User: The target is a bacterial antitoxin protein with an Xre/MbcA/ParS-like toxin-binding domain: MSALLTEAQRVHDARHLSDRLIAEATGAAPSTARDWLAGRSVPTGSRADRLIELVEITDRLARVMDPEYIPIWLSRPLEVLDDDKPIERLAQGDYRSVAQLIGEIEYGVT

The starting nanobody is: QVQLVESGGGLVQAGGSLRLSCAASGSIDDVDYMGWYRQAPGKQRELVAAILDSGAIFYADSVKGRFTLSRDNAKNTVYLQMNSLKPEDTAVYYCNVIDDGDYWGQGTQVTVSS

A model of the two together, with the target as the first chain:
Amino acid sequence: MSALLTEAQRVHDARHLSDRLIAEATGAAPSTARDWLAGRSVPTGSRADRLIELVEITDRLARVMDPEYIPIWLSRPLEVLDDDKPIERLAQGDYRSVAQLIGEIEYGVT
Amino acid sequence: QVQLVESGGGLVQAGGSLRLSCAASGSIDDVDYMGWYRQAPGKQRELVAAILDSGAIFYADSVKGRFTLSRDNAKNTVYLQMNSLKPEDTAVYYCNVIDDGDYWGQGTQVTVSS
Repeated sequence: MSALLTEAQRVHDARHLSDRLIAEATGAAPSTARDWLAGRSVPTGSRADRLIELVEITDRLARVMDPEYIPIWLSRPLEVLDDDKPIERLAQGDYRSVAQLIGEIEYGVT
Repeated sequence: QVQLVESGGGLVQAGGSLRLSCAASGSIDDVDYMGWYRQAPGKQRELVAAILDSGAIFYADSVKGRFTLSRDNAKNTVYLQMNSLKPEDTAVYYCNVIDDGDYWGQGTQVTVSS
């Protein structure tokens, strides 16, 4: 099994992200994300890069919140992101703004 | 489009129970989560409980052990069983469903008297 596919399965299974959220973060269709989770295909190019970023973000979130809350947090519009959802920023390739926000949570800034 | 119909609110004495229902109608594809928020007067709307696509359930700390969320997939309905109700649980309770859209019910009032 590809290491990246193992990480996608972990995001789905341990971080509770639906195939729709994984698809959104990576710019794929939900059916494509389901193929990855089933091991039927492997993400490449920008989709692979986005998945790696999603793995890193969800690993960091798991240190500061209940894993069950992670997909909820990713799906809520946040004022600090100009009412964008964190998942939408990841879909746009704006990993930095989401990572910066998580850093603020890690250091006790809400 | 998803339309949400909430029911089950009302007035109850402290220590009592209520069961809220939220039936989703319309087309639902790839739901990320379904659940309940509440908003008391002068307070921010807060997440109470949600069931994720994985089947895992999040509960706010203030309701753990007293509230139980369940889902009937055949009826596309979630239920919030609220036991050991406290006056602090008084709020408008809103059903919320997230798929590729973000859908809210109109709210149902829960009032817990001492």

Where does it sit?

Model: Numbering each chain sequentially, it covers target His16, Ser18, Arg20 and Leu21, along with a helical patch from Glu68 to Ile72. All structures and rankings here are computed predictions, with no affinity measured.

User: The first round pairs Ser54Val with Asp100Glu in the binder. Ser54, in CDR2, hydrogen-bonds to target His16, while Asp100, in CDR3, grazes Arg20. What happens?

Model: The pair ranks lower, with no reliable pose. Valine cannot make serine's hydrogen bond, which may matter, but either mutation could be responsible.

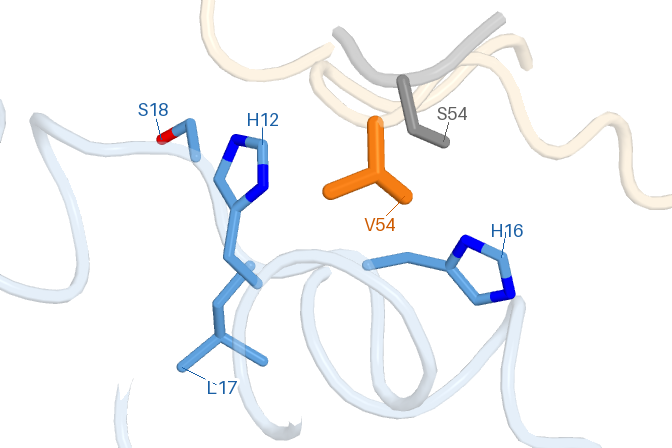
Ser54Val overlaid on the earlier pose, with the old side chain gray, the new one orange, and target His16 and Ser18 blue. These views use one predicted model apiece and draw its polar contacts as dashes; only those that persist from model to model count as bonds in the text.

User: What about Ser54Thr, at that same His16 contact, with Asp102Trp, at a CDR3 position lacking a steady partner?

Model: This ranks far lower and cannot be placed confidently. Threonine keeps a hydroxyl, so its branching or the bulky tryptophan may be the problem.

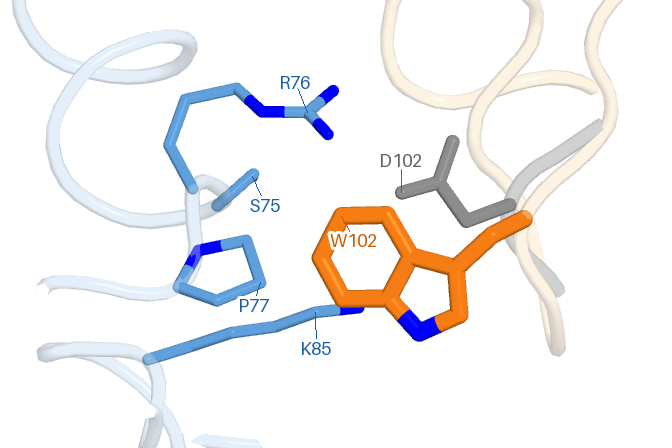
Asp102Trp overlaid on the earlier pose near target Arg76 and Pro77.

User: Tyr33 in CDR1 rests against target Ile72. How does Tyr33Asn fare?

Model: It ranks lower, and its placement is uncertain. In this design, a short polar side chain probably cannot replace the ring's hydrophobic contact.

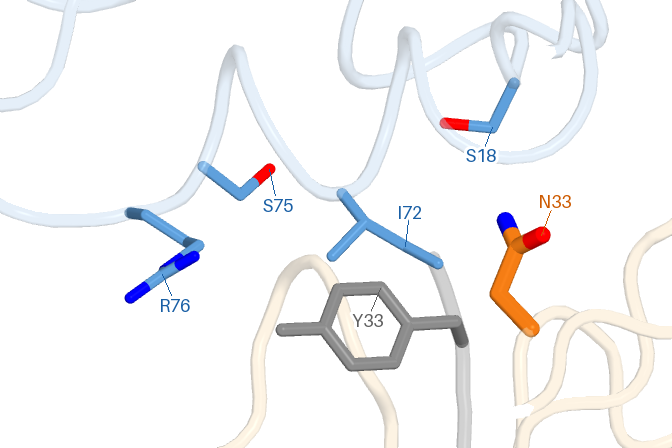
Tyr33Asn with target Ile72, Ser75 and Arg76.

User: Phe58 in CDR2 lies against target Tyr69 and Ile72. And Phe58Tyr?

Model: The ranking drops, and no dependable pose emerges. The added hydroxyl may be awkward to accommodate in this arrangement.

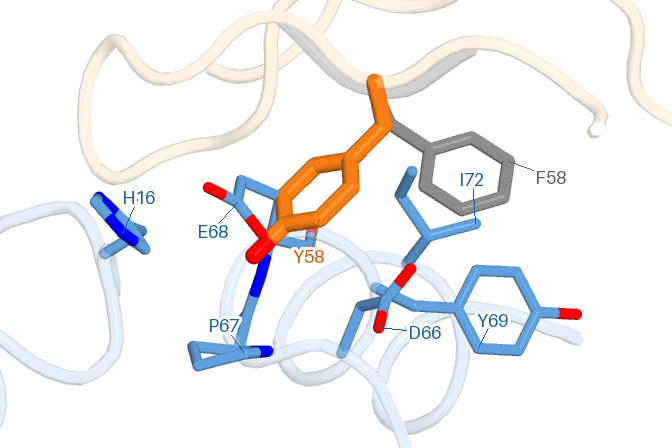
Phe58Tyr overlaid on the earlier pose beside target Tyr69 and Ile72.

User: Next come Leu52Phe and Asp100Arg. Leu52 in CDR2 touches target His16, Glu68, Pro71 and Ile72, and Asp100 skims Arg20.

Model: Together they rank lower, without a trustworthy pose. Phenylalanine might crowd an enclosed spot, or the new arginine might repel Arg20.

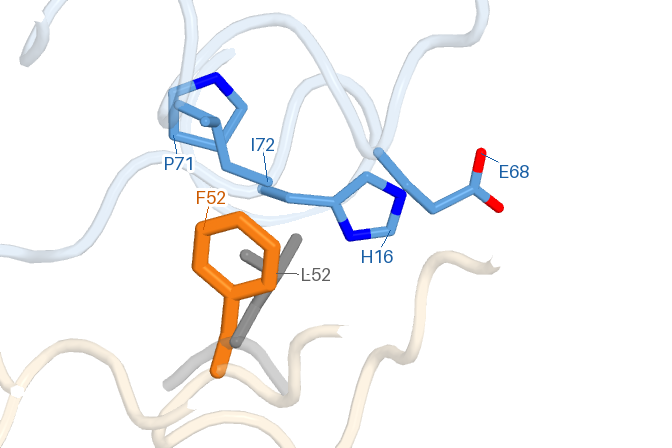
Leu52Phe overlaid on the earlier pose among target His16, Glu68, Pro71 and Ile72.

User: What does Ser54Gly do alone, removing the side chain that bonds to His16?

Model: It ranks far lower, leaving the pose unresolved. Glycine loses the hydroxyl and loosens the backbone. Alongside the valine and threonine results, that suggests a preference for a small, unbranched hydrogen-bonding residue.

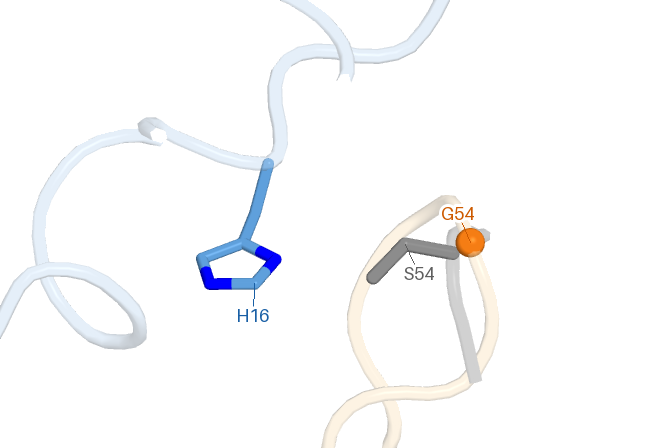
Ser54Gly overlaid on the earlier pose next to target His16.

User: Ile98 in CDR3 lightly brushes target Arg20 and Ser75. What comes of Ile98Val?

Model: It ranks far higher and becomes the current lead. Val98 only grazes Ser75, and binder Asp30 stops leaning on Arg20. These contacts don't explain the gain, though one less methylene might help the loop settle.

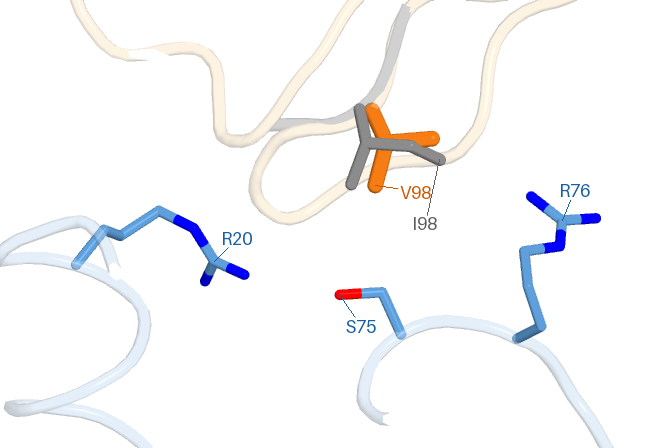
Ile98Val with target Arg20, Ser75 and Arg76.

User: Now Tyr33Trp with Ala56Glu. Tyr33 meets target Ile72, and Ala56 in CDR2 sits against His16.

Model: That combination falls far below the current lead, with no convincing pose. Both residues grow, so crowding is plausible, and glutamate may also repel target Glu68.

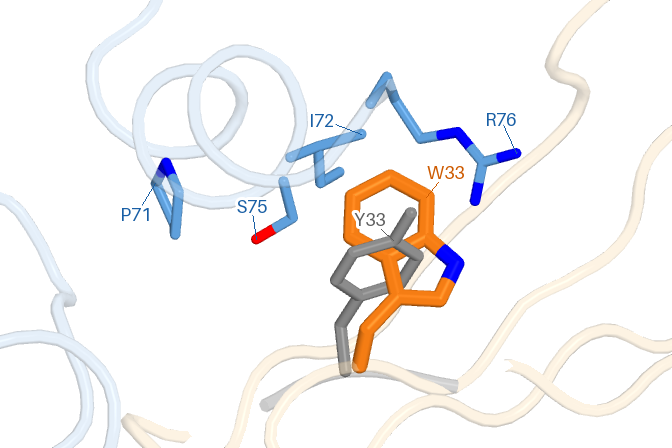
Tyr33Trp overlaid on the earlier pose near target Ile72, Ser75 and Arg76.

User: How about Ser54Arg, replacing the His16 partner, plus Asp102Leu, where there is no lasting contact?

Model: The variant ranks far lower and has no settled placement. A long arginine fails the apparent preference for a compact serine, although the leucine may contribute.

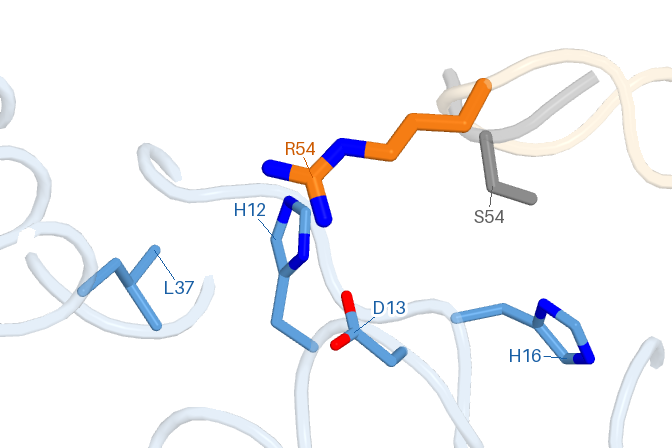
Ser54Arg overlaid on the earlier pose near target His12, Asp13 and His16.

User: Then Ala56Arg and Asp100Ser, where alanine touches His16 and aspartate just reaches Arg20?

Model: They rank far lower, and the pose is unreliable. With both charges faring poorly at 56, limited room is a reasonable guess, but neither appears alone.

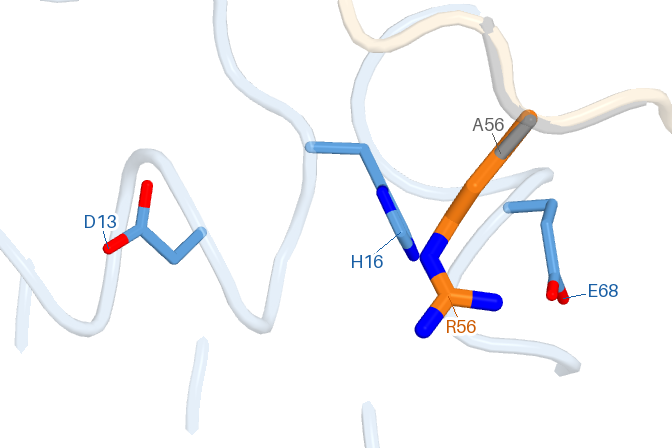
Ala56Arg overlaid on the earlier pose near target Asp13, His16 and Glu68.

User: This round combines Leu52Ala and Phe58Tyr. Leu52 contacts target His16, Glu68, Pro71 and Ile72, and Phe58 now contacts Glu68, Tyr69 and Ile72.

Model: The pair ranks far higher, making it the current lead. The pose shifts: Ala52 touches only Pro71, and Tyr58 lies along Asp66, Glu68 and Tyr69. Binder Asp32 leaves Ser18 and Leu21, gaining contact with Ser75 and a salt bridge to Lys85, while Asp30 returns to Arg20. Since Phe58Tyr alone ranked lower earlier, shrinking residue 52 may be what lets the nanobody reseat.

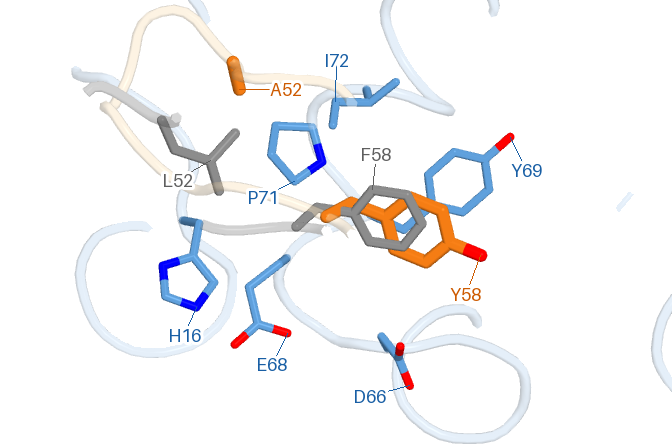
Leu52Ala and Phe58Tyr with target Asp66, Glu68, Tyr69 and Pro71.

User: What of Asp53Gln with Ile57Tyr, both in CDR2? Asp53 hydrogen-bonds to target Ser18 and forms a salt bridge with Arg20, while Ile57 grazes Glu68.

Model: This one ranks far lower, with no credible pose. Glutamine removes the charge that complements Arg20, a likely cost, though the tyrosine's effect cannot be separated.

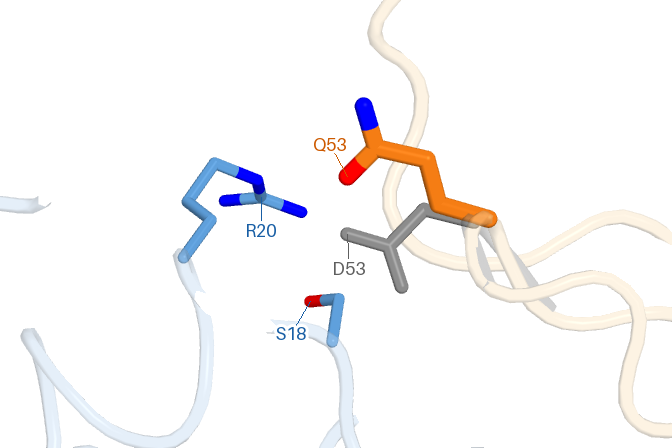
Asp53Gln overlaid on the earlier pose beside target Ser18 and Arg20.

User: Tyr33 now touches target Ile72, Ser75 and Arg76. What does Tyr33Asn do in this setting?

Model: It ranks about level, so the current lead keeps tyrosine. Asn33 retains only Ile72, but binder Asn96 gains a hydrogen bond and Asp102 a salt bridge, both to Arg76. These may offset the lost ring, which would explain why the same mutation cost more in the starting design.

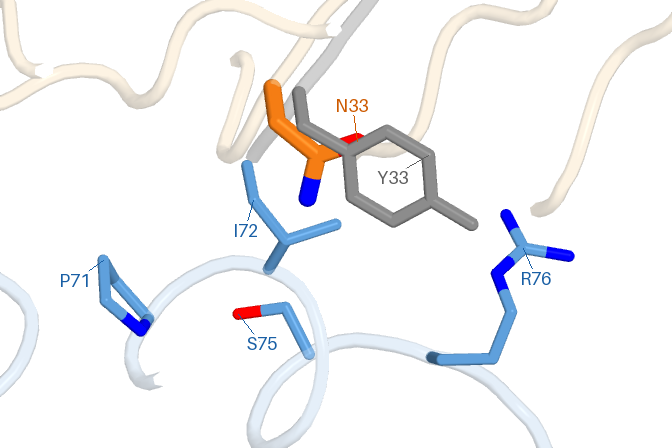
Tyr33Asn with target Pro71, Ile72, Ser75 and Arg76.

User: Consider Asp32Tyr with Asp100Ser. Asp32 in CDR1 forms salt bridges with target Arg20 and Lys85 and touches Ser75, while Asp100 now brushes Lys85.

Model: The result ranks higher and takes over as the current lead. Tyr32 nestles among Arg20, Leu21, Glu24, Ser75, Lys85 and Ile87, hydrogen-bonding to Glu24. Ser100 still only brushes Lys85, and binder Asp30 gains a backbone hydrogen bond with Arg20. Broad ring contact plausibly outweighs the lost salt bridges, but neither mutation is isolated.

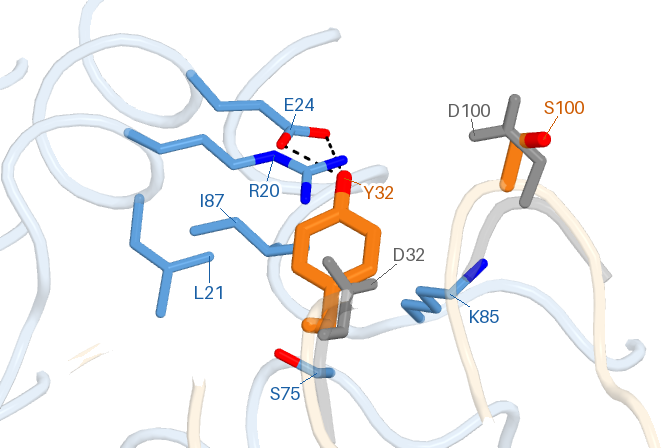
Asp32Tyr and Asp100Ser with target Arg20, Leu21, Glu24, Lys85 and Ile87.

User: And Tyr58Leu with Asp99Asn? Tyr58 covers target Asp66, Glu68 and Tyr69, and Asp99 in CDR3 makes a backbone hydrogen bond with Lys85.

Model: The ranking falls sharply, and the pose becomes uncertain. Losing the flat ring could be to blame, as could losing a negative charge near Lys85.

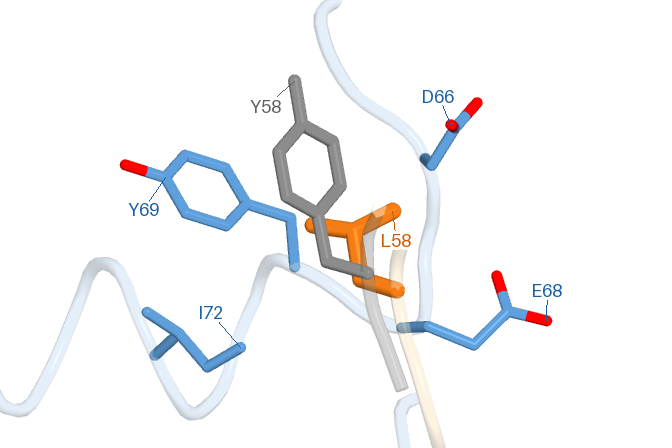
Tyr58Leu with target Asp66, Glu68 and Tyr69.

User: Ser100 has just that faint contact with Lys85. Does Ser100Ala change anything?

Model: The ranking is essentially unchanged, and serine stays. Ala100 makes a backbone hydrogen bond with Lys85, so the serine hydroxyl seems dispensable.

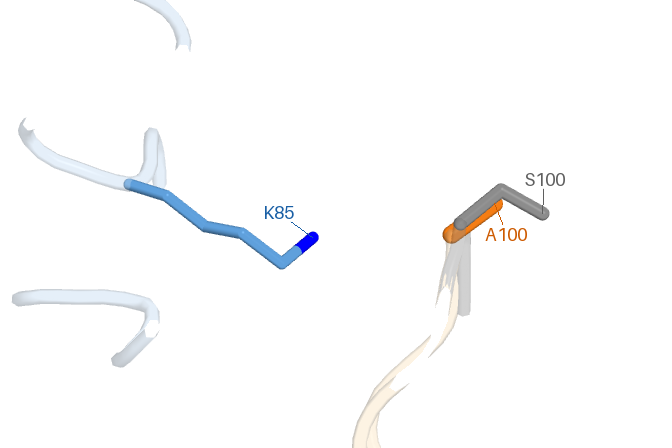
Ser100Ala beside target Lys85.

User: What about Tyr58Phe, on the ring facing Asp66, Glu68 and Tyr69?

Model: It ranks about the same, and tyrosine is retained. Phe58 touches the same residues, so the hydroxyl appears to add little here. That further suggests Leu52Ala drove their joint gain.

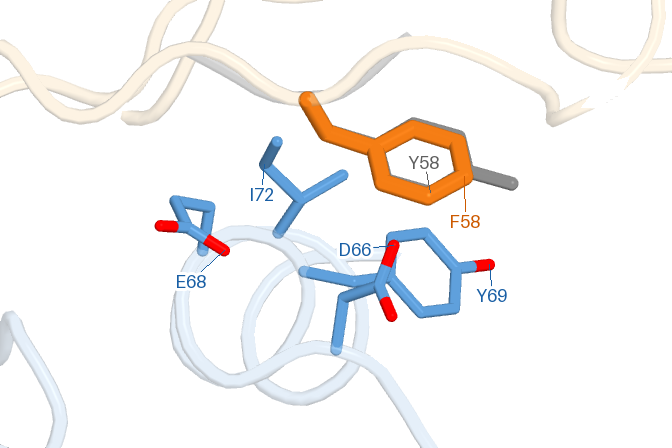
Tyr58Phe with target Asp66, Glu68 and Tyr69.

User: Which design comes out best overall?

Model: The one carrying Asp32Tyr, Leu52Ala, Phe58Tyr, Ile98Val and Asp100Ser, which ranks far higher than the start and has a confidently predicted interface: QVQLVESGGGLVQAGGSLRLSCAASGSIDDVYYMGWYRQAPGKQRELVAAIADSGAIYYADSVKGRFTLSRDNAKNTVYLQMNSLKPEDTAVYYCNVVDSGDYWGQGTQVTVSS

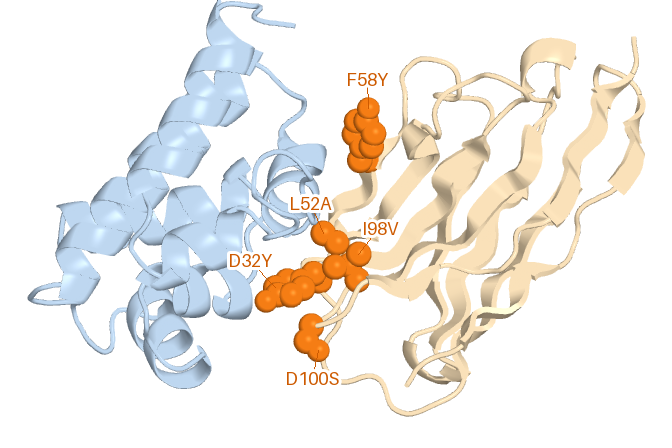
The whole final complex, with the target pale blue, the binder pale orange, and side chains that differ from the start as orange spheres.

User: So what does this target want from a binder?

Model: The predictions favor aromatic rings on either side of a compact CDR2. Binder Tyr32 fills the patch around target Leu21 and Ile87 while bonding to Glu24, and tyrosine or phenylalanine at 58 lies against Glu68 and Tyr69. Tyr33 covers Ile72, Ser75 and Arg76, though asparagine is tolerated after the pose shifts.

Small residues are favored at binder 52, against Pro71, and at 98, where valine ends up against Pro77 and Lys85. Binder Ser54 and Asp53 supply hydrogen bonds to the His16 backbone and Ser18, and Asp99 makes a backbone bond with Lys85. Position 100 accepts serine or alanine.

The predictions argue against replacing Ser54. More tentatively, since these mutations come in pairs, they disfavor bulk at 33, 52, 56 and 102, removing the charge at 53 or 99, and losing the ring at 58.